This note follows a minibinder of 92 residues, built against the flagellar operon protein YvyF from Syntrophomonadaceae (possibly one domain of it).

Target, YvyF: MNANLKNCPQCGRLFSPGSRNICNRCLEKEEEEYMTVRRYVRDHPGASIFEASEETGVEEEKIMQFIRDGRLVTRGFKGVLQCEGCGKPINNGRFCDDCINERNNAIYGAARQPKPQPEPDRKPPSVGKRSERMHVRD

Binder, starting design: QKKLEKELEKEGKKQYKELKKEFKKNWRRQKRLMKKKKASKEVRKIFRAHNNMLYYPMLAAYYSGKFGPSLPYLQELQKKIAKEMDELIAAQ

Predicted complex (target, then binder):
Amino acid sequence: MNANLKNCPQCGRLFSPGSRNICNRCLEKEEEEYMTVRRYVRDHPGASIFEASEETGVEEEKIMQFIRDGRLVTRGFKGVLQCEGCGKPINNGRFCDDCINERNNAIYGAARQPKPQPEPDRKPPSVGKRSERMHVRD
Amino acid sequence: QKKLEKELEKEGKKQYKELKKEFKKNWRRQKRLMKKKKASKEVRKIFRAHNNMLYYPMLAAYYSGKFGPSLPYLQELQKKIAKEMDELIAAQ
């Protein structure tokens, strides 16, 4: 049959890895864990990763992985991820765009396509244009 | 000088791990006590808020690898939170 069998890095079972890097059993387990954690976080606003881990039995690192993968995008986890290169907050992944660009430049000699800077939603209205101070009724 | 800095960093990492272990123990103990005492909704909200206030700075320090001056503050905060929560739970 398939000569490309590999050991699953999570459980050690031999499997044929097609487009994924863990076996089907571990993949199904991860999906079940994700659904359990998602349900808990939805039902308990404000719960931390630690609380969710203790109450669901899913390891904190696994829950962190769901957040890094962008699967858990609740406001309760805002700011929980930090770039491993520079420490600034990120919403997913392991590195911010700046550190990804530095890594790509060091390895491949090509910059990532620039992402738009976080745009100010609006200019501060009038503050920069008005140099006058409002006079009190005098 | 580099050797001394490395030893201080290792000691800070060790103390952080002990802080996390103590955090887990206190959380589990107090959770059991709150369940046994049928703590009010308000006490349960305070429990979550206080532990989040401690947990997230601990998590940030762990993943950044920078244990800096926040470690003594977090150690003192943990003692304060544990005492305050024990008093609140005992009053239930």

The starting design met the target through its first two helices. Helix 1 ran along an acidic stretch of the target: K20 formed a salt bridge with the target's E60, R28 with E54 and K31 with E55, while F23, K24 and W27 lay against F50. Helix 2 covered the target's loop from H44 to S48 and continued towards M64 and V80. There R48 reached P45, G46, A47 and E51, N52 hydrogen-bonded to the backbone of G46, and Y55, Y56 and Y63 supplied aromatic contacts. The structures and the gains, losses and ties described here are all computed estimates, not measurements. Each trial began from the best design so far, and its mutations were kept only if predicted binding improved.

The first trial combined R48M, A60H and Y63F, all on helix 2. R48 made a salt bridge with the target's E51, hydrogen-bonded to the backbone of P45 and lay against G46 and A47. A60 only grazed Q82, and Y63 hydrogen-bonded to E61 and rested on M64. Where these mutations were made, this binder's predicted affinity slipped plainly. M48 kept only G46, and F63 kept M64 but lost the hydrogen bond to E61. H60 gained hydrogen bonds to Q82 and the backbone of G79, which evidently did not compensate. Loss of the charge at position 48 is a likely contributor.

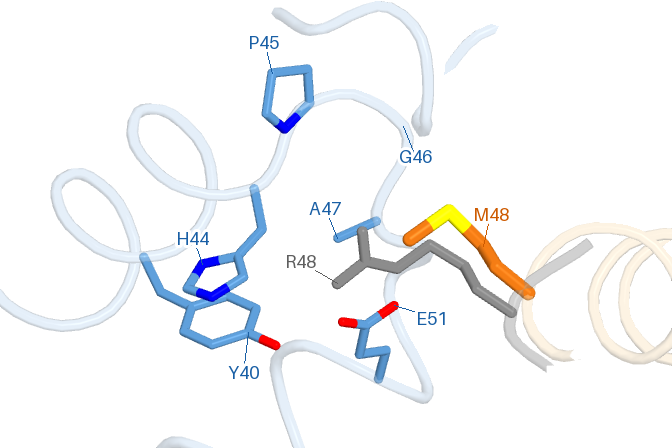
Close-up of R48M, with the old side chain gray, the new one orange and the target's Y40, H44, P45, G46, A47 and E51 blue. Here and below, any dashes link polar atoms that lie close in one sampled model; the text counts only contacts that most of the models share.

The second trial paired F23L with Y55K. F23 lay against the target's F50; Y55 sat among S48, I49, F50 and E60, with a hydrogen bond to E60. With both mutations, the binder was predicted to bind the target far less avidly. No reliable placement emerged, so the new contacts cannot be read. Both changes removed an aromatic ring from the surroundings of F50, which may be why.

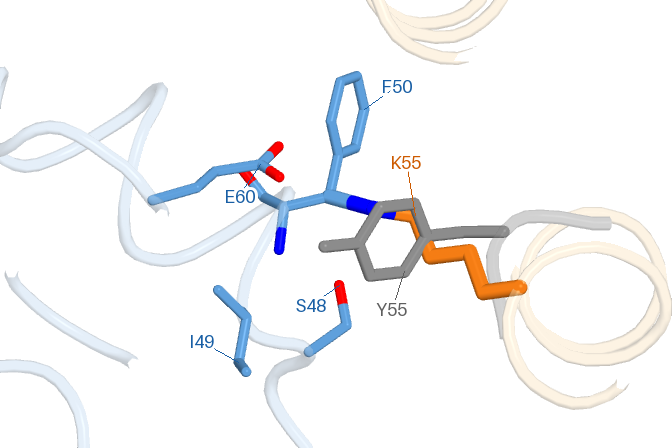
Close-up of Y55K beside the target's S48, I49, F50 and E60.

The third trial brought together R28K, R48Y and Y56V. R28 held a salt bridge with the target's E54, R48 had the contacts already described, and Y56 lay against S48 and V80. With the three in place, predicted binding fell sharply, and again the model settled on no dependable arrangement. R28K preserved the positive charge, so the loss of charge at 48 or of the ring at 56 seems the likelier cause, though the trial cannot separate them.

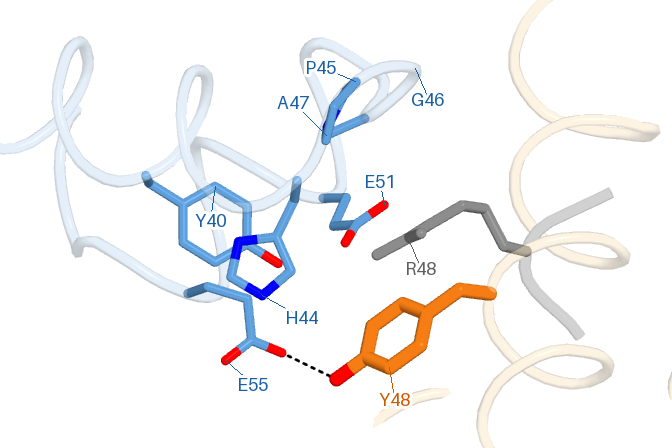
Close-up of R48Y near the target's Y40, H44, P45, G46, A47, E51 and E55.

The fourth trial made W27E, R48H and Y55W. W27 spread over the target's F50, E51, E54 and E55; R48 and Y55 had their original contacts. The complex formed by the target and this variant was predicted to be much looser than with the best design so far, without a trustworthy pose. W27E placed a negative charge among glutamates, where repulsion would be expected, but the other two mutations may have contributed.

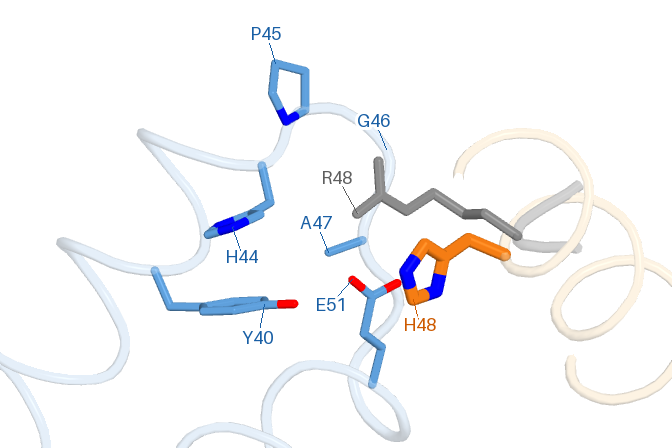
R48H laid onto the earlier design's pose, with the target's Y40, H44, P45, G46, A47 and E51.

The fifth trial joined K20Y, N52Q and Y56R. K20 bridged to the target's E60, N52 hydrogen-bonded to the backbone of G46, and Y56 touched S48 and V80. Were the binder to take on these mutations, the predicted result would be no real change in binding, so they were not kept. The binder shifted on the target. Y20 replaced the salt bridge with a hydrogen bond to E60, Q52 reached the backbones of G46 and G76, and R56 reached those of R75, G76 and K78. R48 lost its hydrogen bond to P45. New polar contacts probably offset those lost.

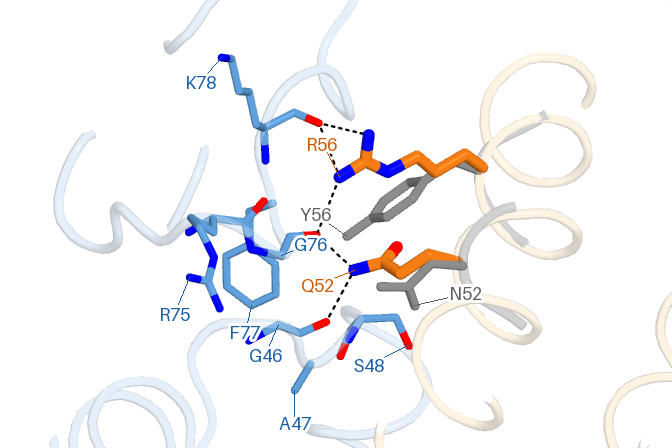
Y56R and N52Q, with the old binder laid onto the new pose, near the target's G46, A47, S48, R75, G76, F77 and K78.

The sixth trial changed two neighbors on helix 2, L59M and A60V. L59 brushed the target's M64 and V80, and A60 brushed Q82. My guess, following the model, is that this pair leaves binding unchanged. M59 still skimmed V80, now with E60, and V60 settled against G79. Both substitutions kept the side chains nonpolar, which fits the small effect.

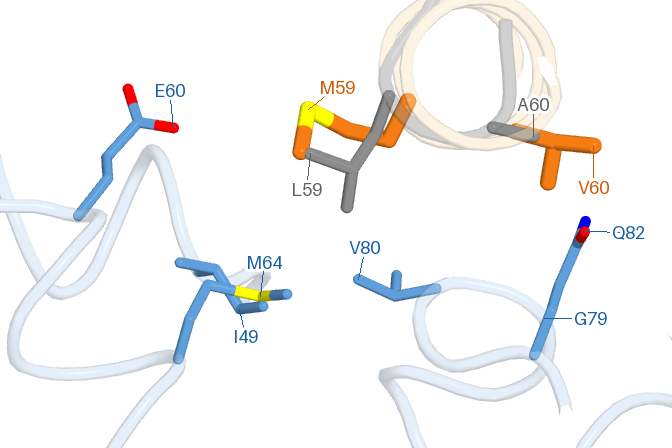
Close-up of A60V and L59M by the target's I49, E60, M64, G79, V80 and Q82.

The seventh trial coupled Y55R with Y63W. Y55 filled the site lined by the target's S48, I49, F50 and E60, while Y63 touched M64 and hydrogen-bonded to E61. Where these two were made, predicted affinity dropped heavily, and no firm pose was found. An arginine at 55 could in principle pair with E60, but it gives up the tyrosine's ring against F50, a plausible though unisolated cause.

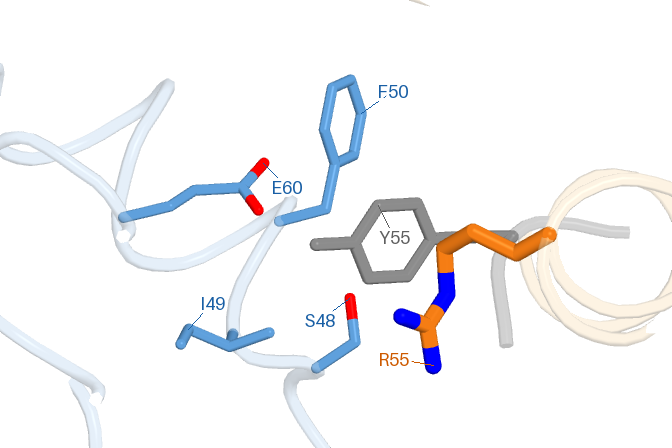
Close-up of Y55R with the target's S48, I49, F50 and E60.

The eighth trial introduced K20Y, Y63Q and S64T. K20 again held the salt bridge with the target's E60, Y63 had its contacts with E61 and M64, and S64 touched nothing steadily. With these mutations, the binder was predicted to bind the target plainly more avidly, and all three were carried forward. Y20 hydrogen-bonded to E60 and lay against F50. Q63 hydrogen-bonded to the backbones of V80 and Q82 while touching M64, L81 and Q82; T64 grazed Q82, C83 and G87. The polar glutamine's new hydrogen bonds offer a reasonable explanation, but the three were not tested apart.

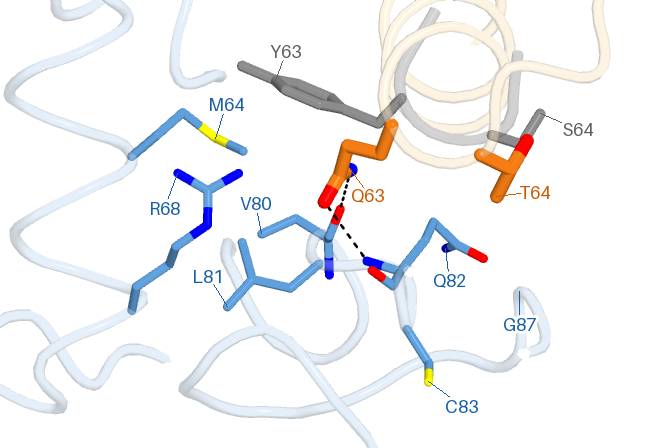
Close-up of Y63Q and S64T near the target's M64, R68, V80, L81, Q82, C83 and G87.

The ninth trial applied L59N and A60Q. In the best design so far, L59 now lay against the target's M64, and A60 still only skimmed Q82. With both in place, predicted binding fell plainly. N59 merely grazed V80, Q60 gained nothing firm over alanine, and the neighboring Q63 lost its hydrogen bonds to the backbones of V80 and Q82. A polar asparagine probably suits the nonpolar M64 less well than leucine.

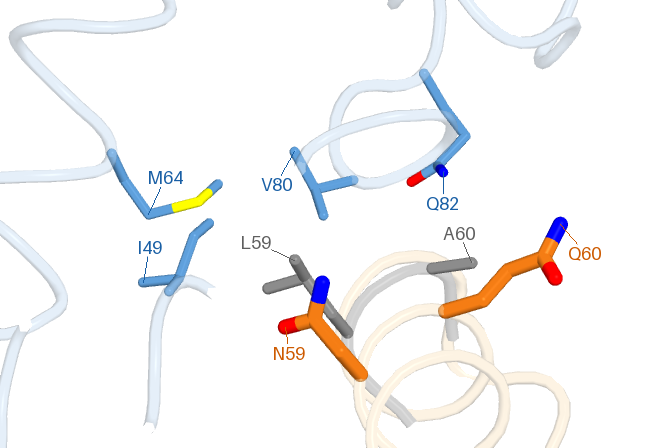
Close-up of L59N and A60Q by the target's I49, M64, V80 and Q82.

The tenth trial made W27Y, K45R and F67Y. W27 covered the target's F50, E51, E54 and E55; K45 and F67 had no steady contact. The complex with this variant was predicted to be no different from that of the best design so far, which stood. Y27 still lay against F50 and E54 and hydrogen-bonded to E55, while R45 and Y67 stayed clear of the target. A smaller ring with a hydroxyl apparently served about as well here.

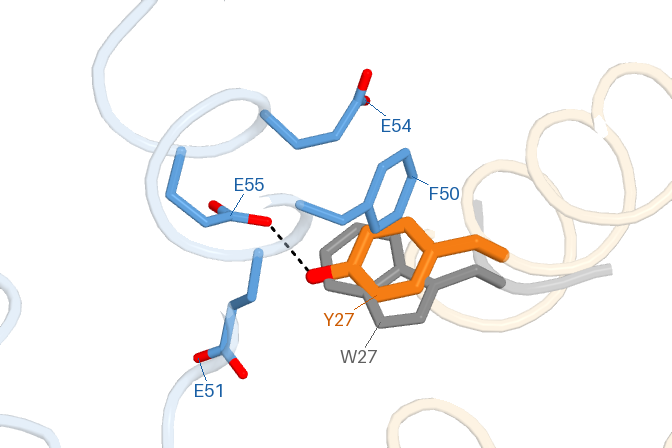
Close-up of W27Y with the target's F50, E51, E54 and E55.

The eleventh trial combined F23Q, N52S and Y56I. F23 lay against the target's F50, N52 hydrogen-bonded to the backbone of G46, and Y56 touched S48 and V80 with a hydrogen bond to the backbone of I49. Were the binder to take on all three, the predicted result would be a severe loss of binding, with no pose firm enough to interpret. Two aromatic rings and an amide side chain had gone at once, so the damage cannot be assigned.

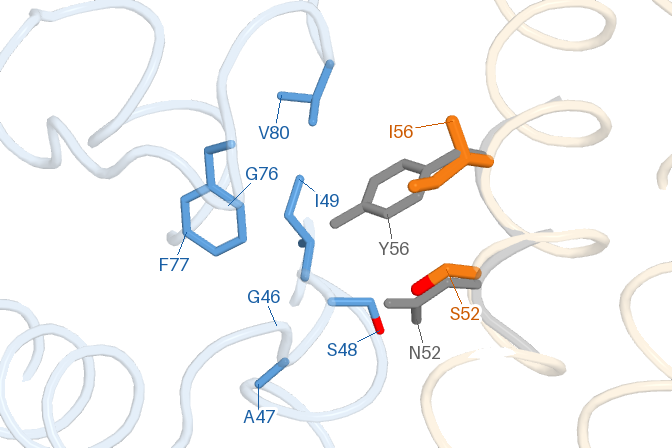
Y56I and N52S laid onto the earlier design's pose, near the target's G46, A47, S48, I49, G76, F77 and V80.

The twelfth trial replaced three helix 2 residues through Y55Q, Y56L and L59I. Y55 touched the target's S48, I49 and F50 and hydrogen-bonded to E60; Y56 had the contacts just given, and L59 rested on M64. My guess, again from the model, is that this set weakens binding severely. The binder shifted, Q55 only skimmed its former neighbors, L56 moved to G79 and V80, and I59 left M64 to graze V80. Losing both tyrosine rings probably mattered, though L59I may have added to it.

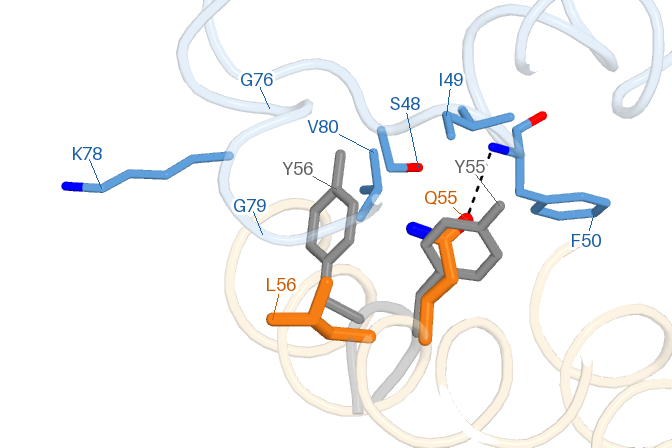
Close-up of Y56L and Y55Q with the target's S48, I49, F50, G76, K78, G79 and V80.

The thirteenth trial made K24R and K66R. K24 lay along the target's F50, and K66, in a loop, had no steady contact. Where these were made, the binder's predicted affinity was preserved, and the best design so far was retained. R24 kept F50, and R66 gained a hydrogen bond to the backbone of G85. Both swaps conserved positive charge, consistent with so little change; the added hydrogen bond brought no visible benefit.

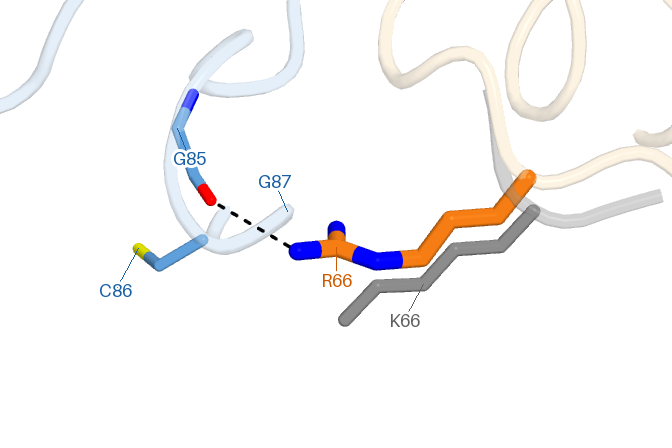
Close-up of K66R by the target's G85, C86 and G87.

The fourteenth trial paired R28Y with R48L. R28 formed a salt bridge with the target's E54; R48 bridged to E51, hydrogen-bonded to the backbone of P45 and touched H44, G46 and A47. With both mutations, the binder was predicted to bind the target less avidly, by a plain margin. Y28 kept E54 through a hydrogen bond, and K24 picked up a salt bridge there, but L48 retained only G46. The uncharged leucine could not replace the arginine's polar contacts, which is the likelier source of the loss.

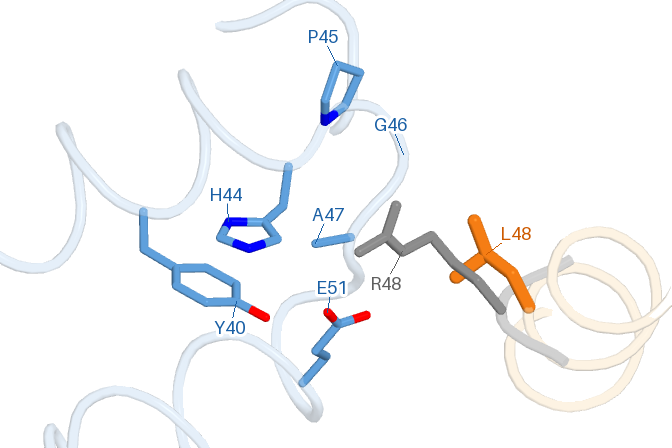
Close-up of R48L near the target's Y40, H44, P45, G46, A47 and E51.

The fifteenth trial joined K24Y and Y56R. K24 lay against the target's F50, and Y56 touched S48 and V80 while hydrogen-bonding to the backbone of I49. With the two in place, predicted binding fell steeply, and no secure pose was available. Y56R had been part of the neutral fifth trial, so it is not ruinous in every setting; K24Y, or the combination, may be responsible, but the contacts cannot decide.

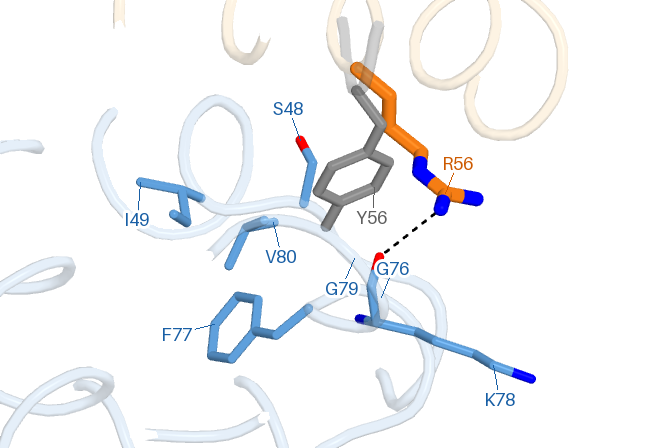
Close-up of Y56R with the target's S48, I49, G76, F77, K78, G79 and V80.

The sixteenth trial made K31Y and R48K. K31 held a salt bridge with the target's E55, and R48 had its contacts with E51 and the H44 to A47 loop. The complex with this variant was predicted to be much looser than with the best design so far. The binder shifted: Y31 lay over E51, E54 and E55, and K48 hydrogen-bonded to the backbone of G46 but lost the bridge to E51. Helix 1 gained other salt bridges, while N52 lost G46 and Y55 lost S48 and E60. Positive charge alone was apparently not enough at 48, though K31Y clouds the reading.

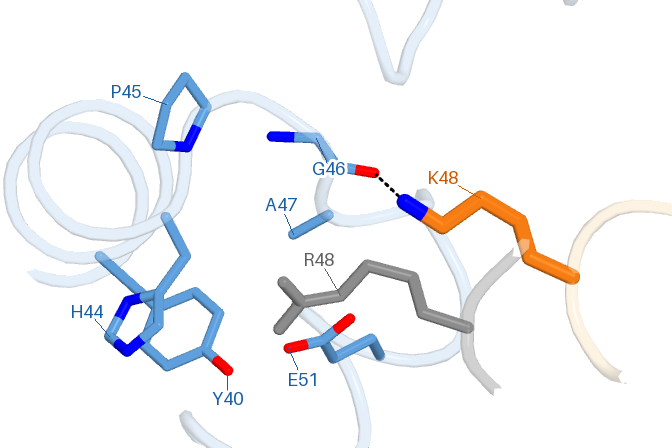
Close-up of R48K by the target's Y40, H44, P45, G46, A47 and E51.

The seventeenth trial introduced Y62K on helix 2 and S70K on helix 3, neither position having steady contact with the target. Were the binder to take on both, the predicted result would be a plain improvement in binding, and both were carried forward. Neither lysine touched the target, so the contacts do not explain the gain. Added positive charge might favor this glutamate-rich site from a distance, but that is only a possibility.

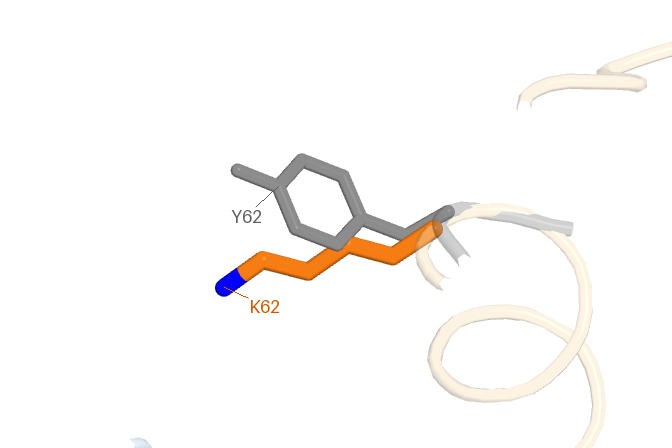
Close-up of Y62K, with no target residue close enough to be drawn.

The eighteenth trial combined R48F, N52L and L59F. R48 had its salt bridge with the target's E51 and its loop contacts, N52 its hydrogen bond to the backbone of G46, and L59 its place on M64. My guess, from the model, is that these three weaken binding greatly. F48 touched only E51, and L52 merely skimmed G46 and S48. F59 gained I49 and V80 beside M64, yet Y55 lost I49 and its hydrogen bond to E60. Swapping polar side chains for nonpolar ones at 48 and 52 probably cost more than the larger ring at 59 returned.

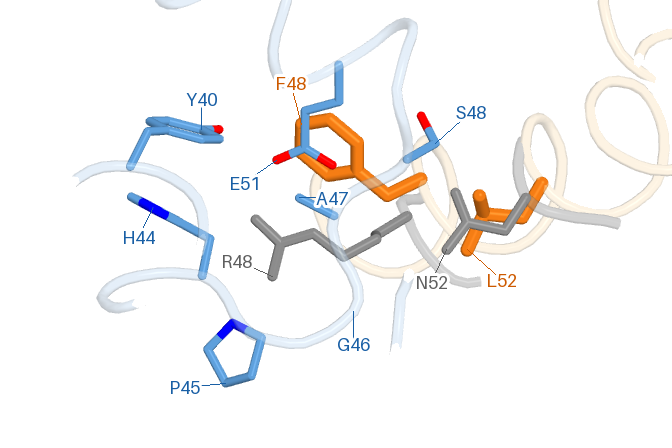
Close-up of R48F and N52L with the target's Y40, H44, P45, G46, A47, S48 and E51.

The overall best was therefore the design from the seventeenth trial, carrying K20Y, Y62K, Y63Q, S64T and S70K, and predicted to bind far better than the starting design.

Binder, final design: QKKLEKELEKEGKKQYKELYKEFKKNWRRQKRLMKKKKASKEVRKIFRAHNNMLYYPMLAAKQTGKFGPKLPYLQELQKKIAKEMDELIAAQ

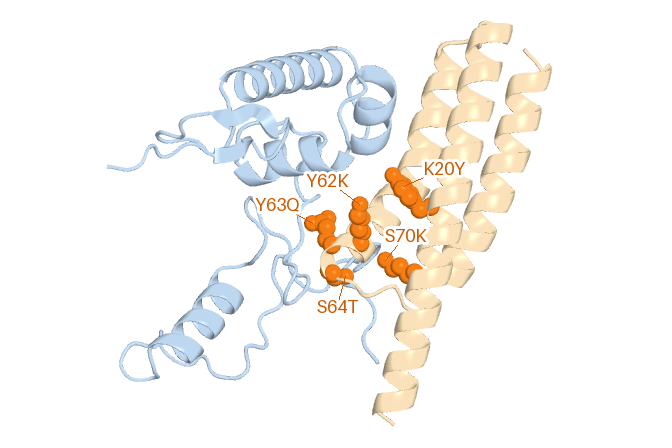
The whole final complex, with the target pale blue, the binder pale orange and the side chains that differ from the start as orange spheres.

For this target, the predictions favor a binder whose first helix offers aromatic and positively charged side chains to F50 and the glutamates around it. Position 27 accepted tryptophan or tyrosine, whereas the set that put glutamate there failed. Position 20 did well with tyrosine, and position 24 tolerated lysine or arginine. Aromatic F23 and positively charged R28 and K31 are best kept, although their replacements were never tested alone.

On helix 2, arginine at 48 has the most consistent support: every set that replaced it lost predicted binding, and no replacement kept its full combination of E51 and loop contacts. Tyrosine at 55 is similarly favored, since lysine, arginine, glutamine and even tryptophan all appeared in failing sets. Tyrosine at 56 is the safer choice, with arginine giving mixed results. Position 52 wants a polar side chain that can reach the backbone of G46; asparagine did so, and glutamine was tolerated. Position 59 suits leucine or methionine near M64, and glutamine at 63 is promising for its reach to the backbones of V80 and Q82. Small nonpolar residues suffice at 60.

The predictions advise against negative charge facing the glutamates, and against trading the polar contacts at 48 for nonpolar bulk. Lysines away from the interface, as at 62 and 70, may help, but for reasons the contacts leave open.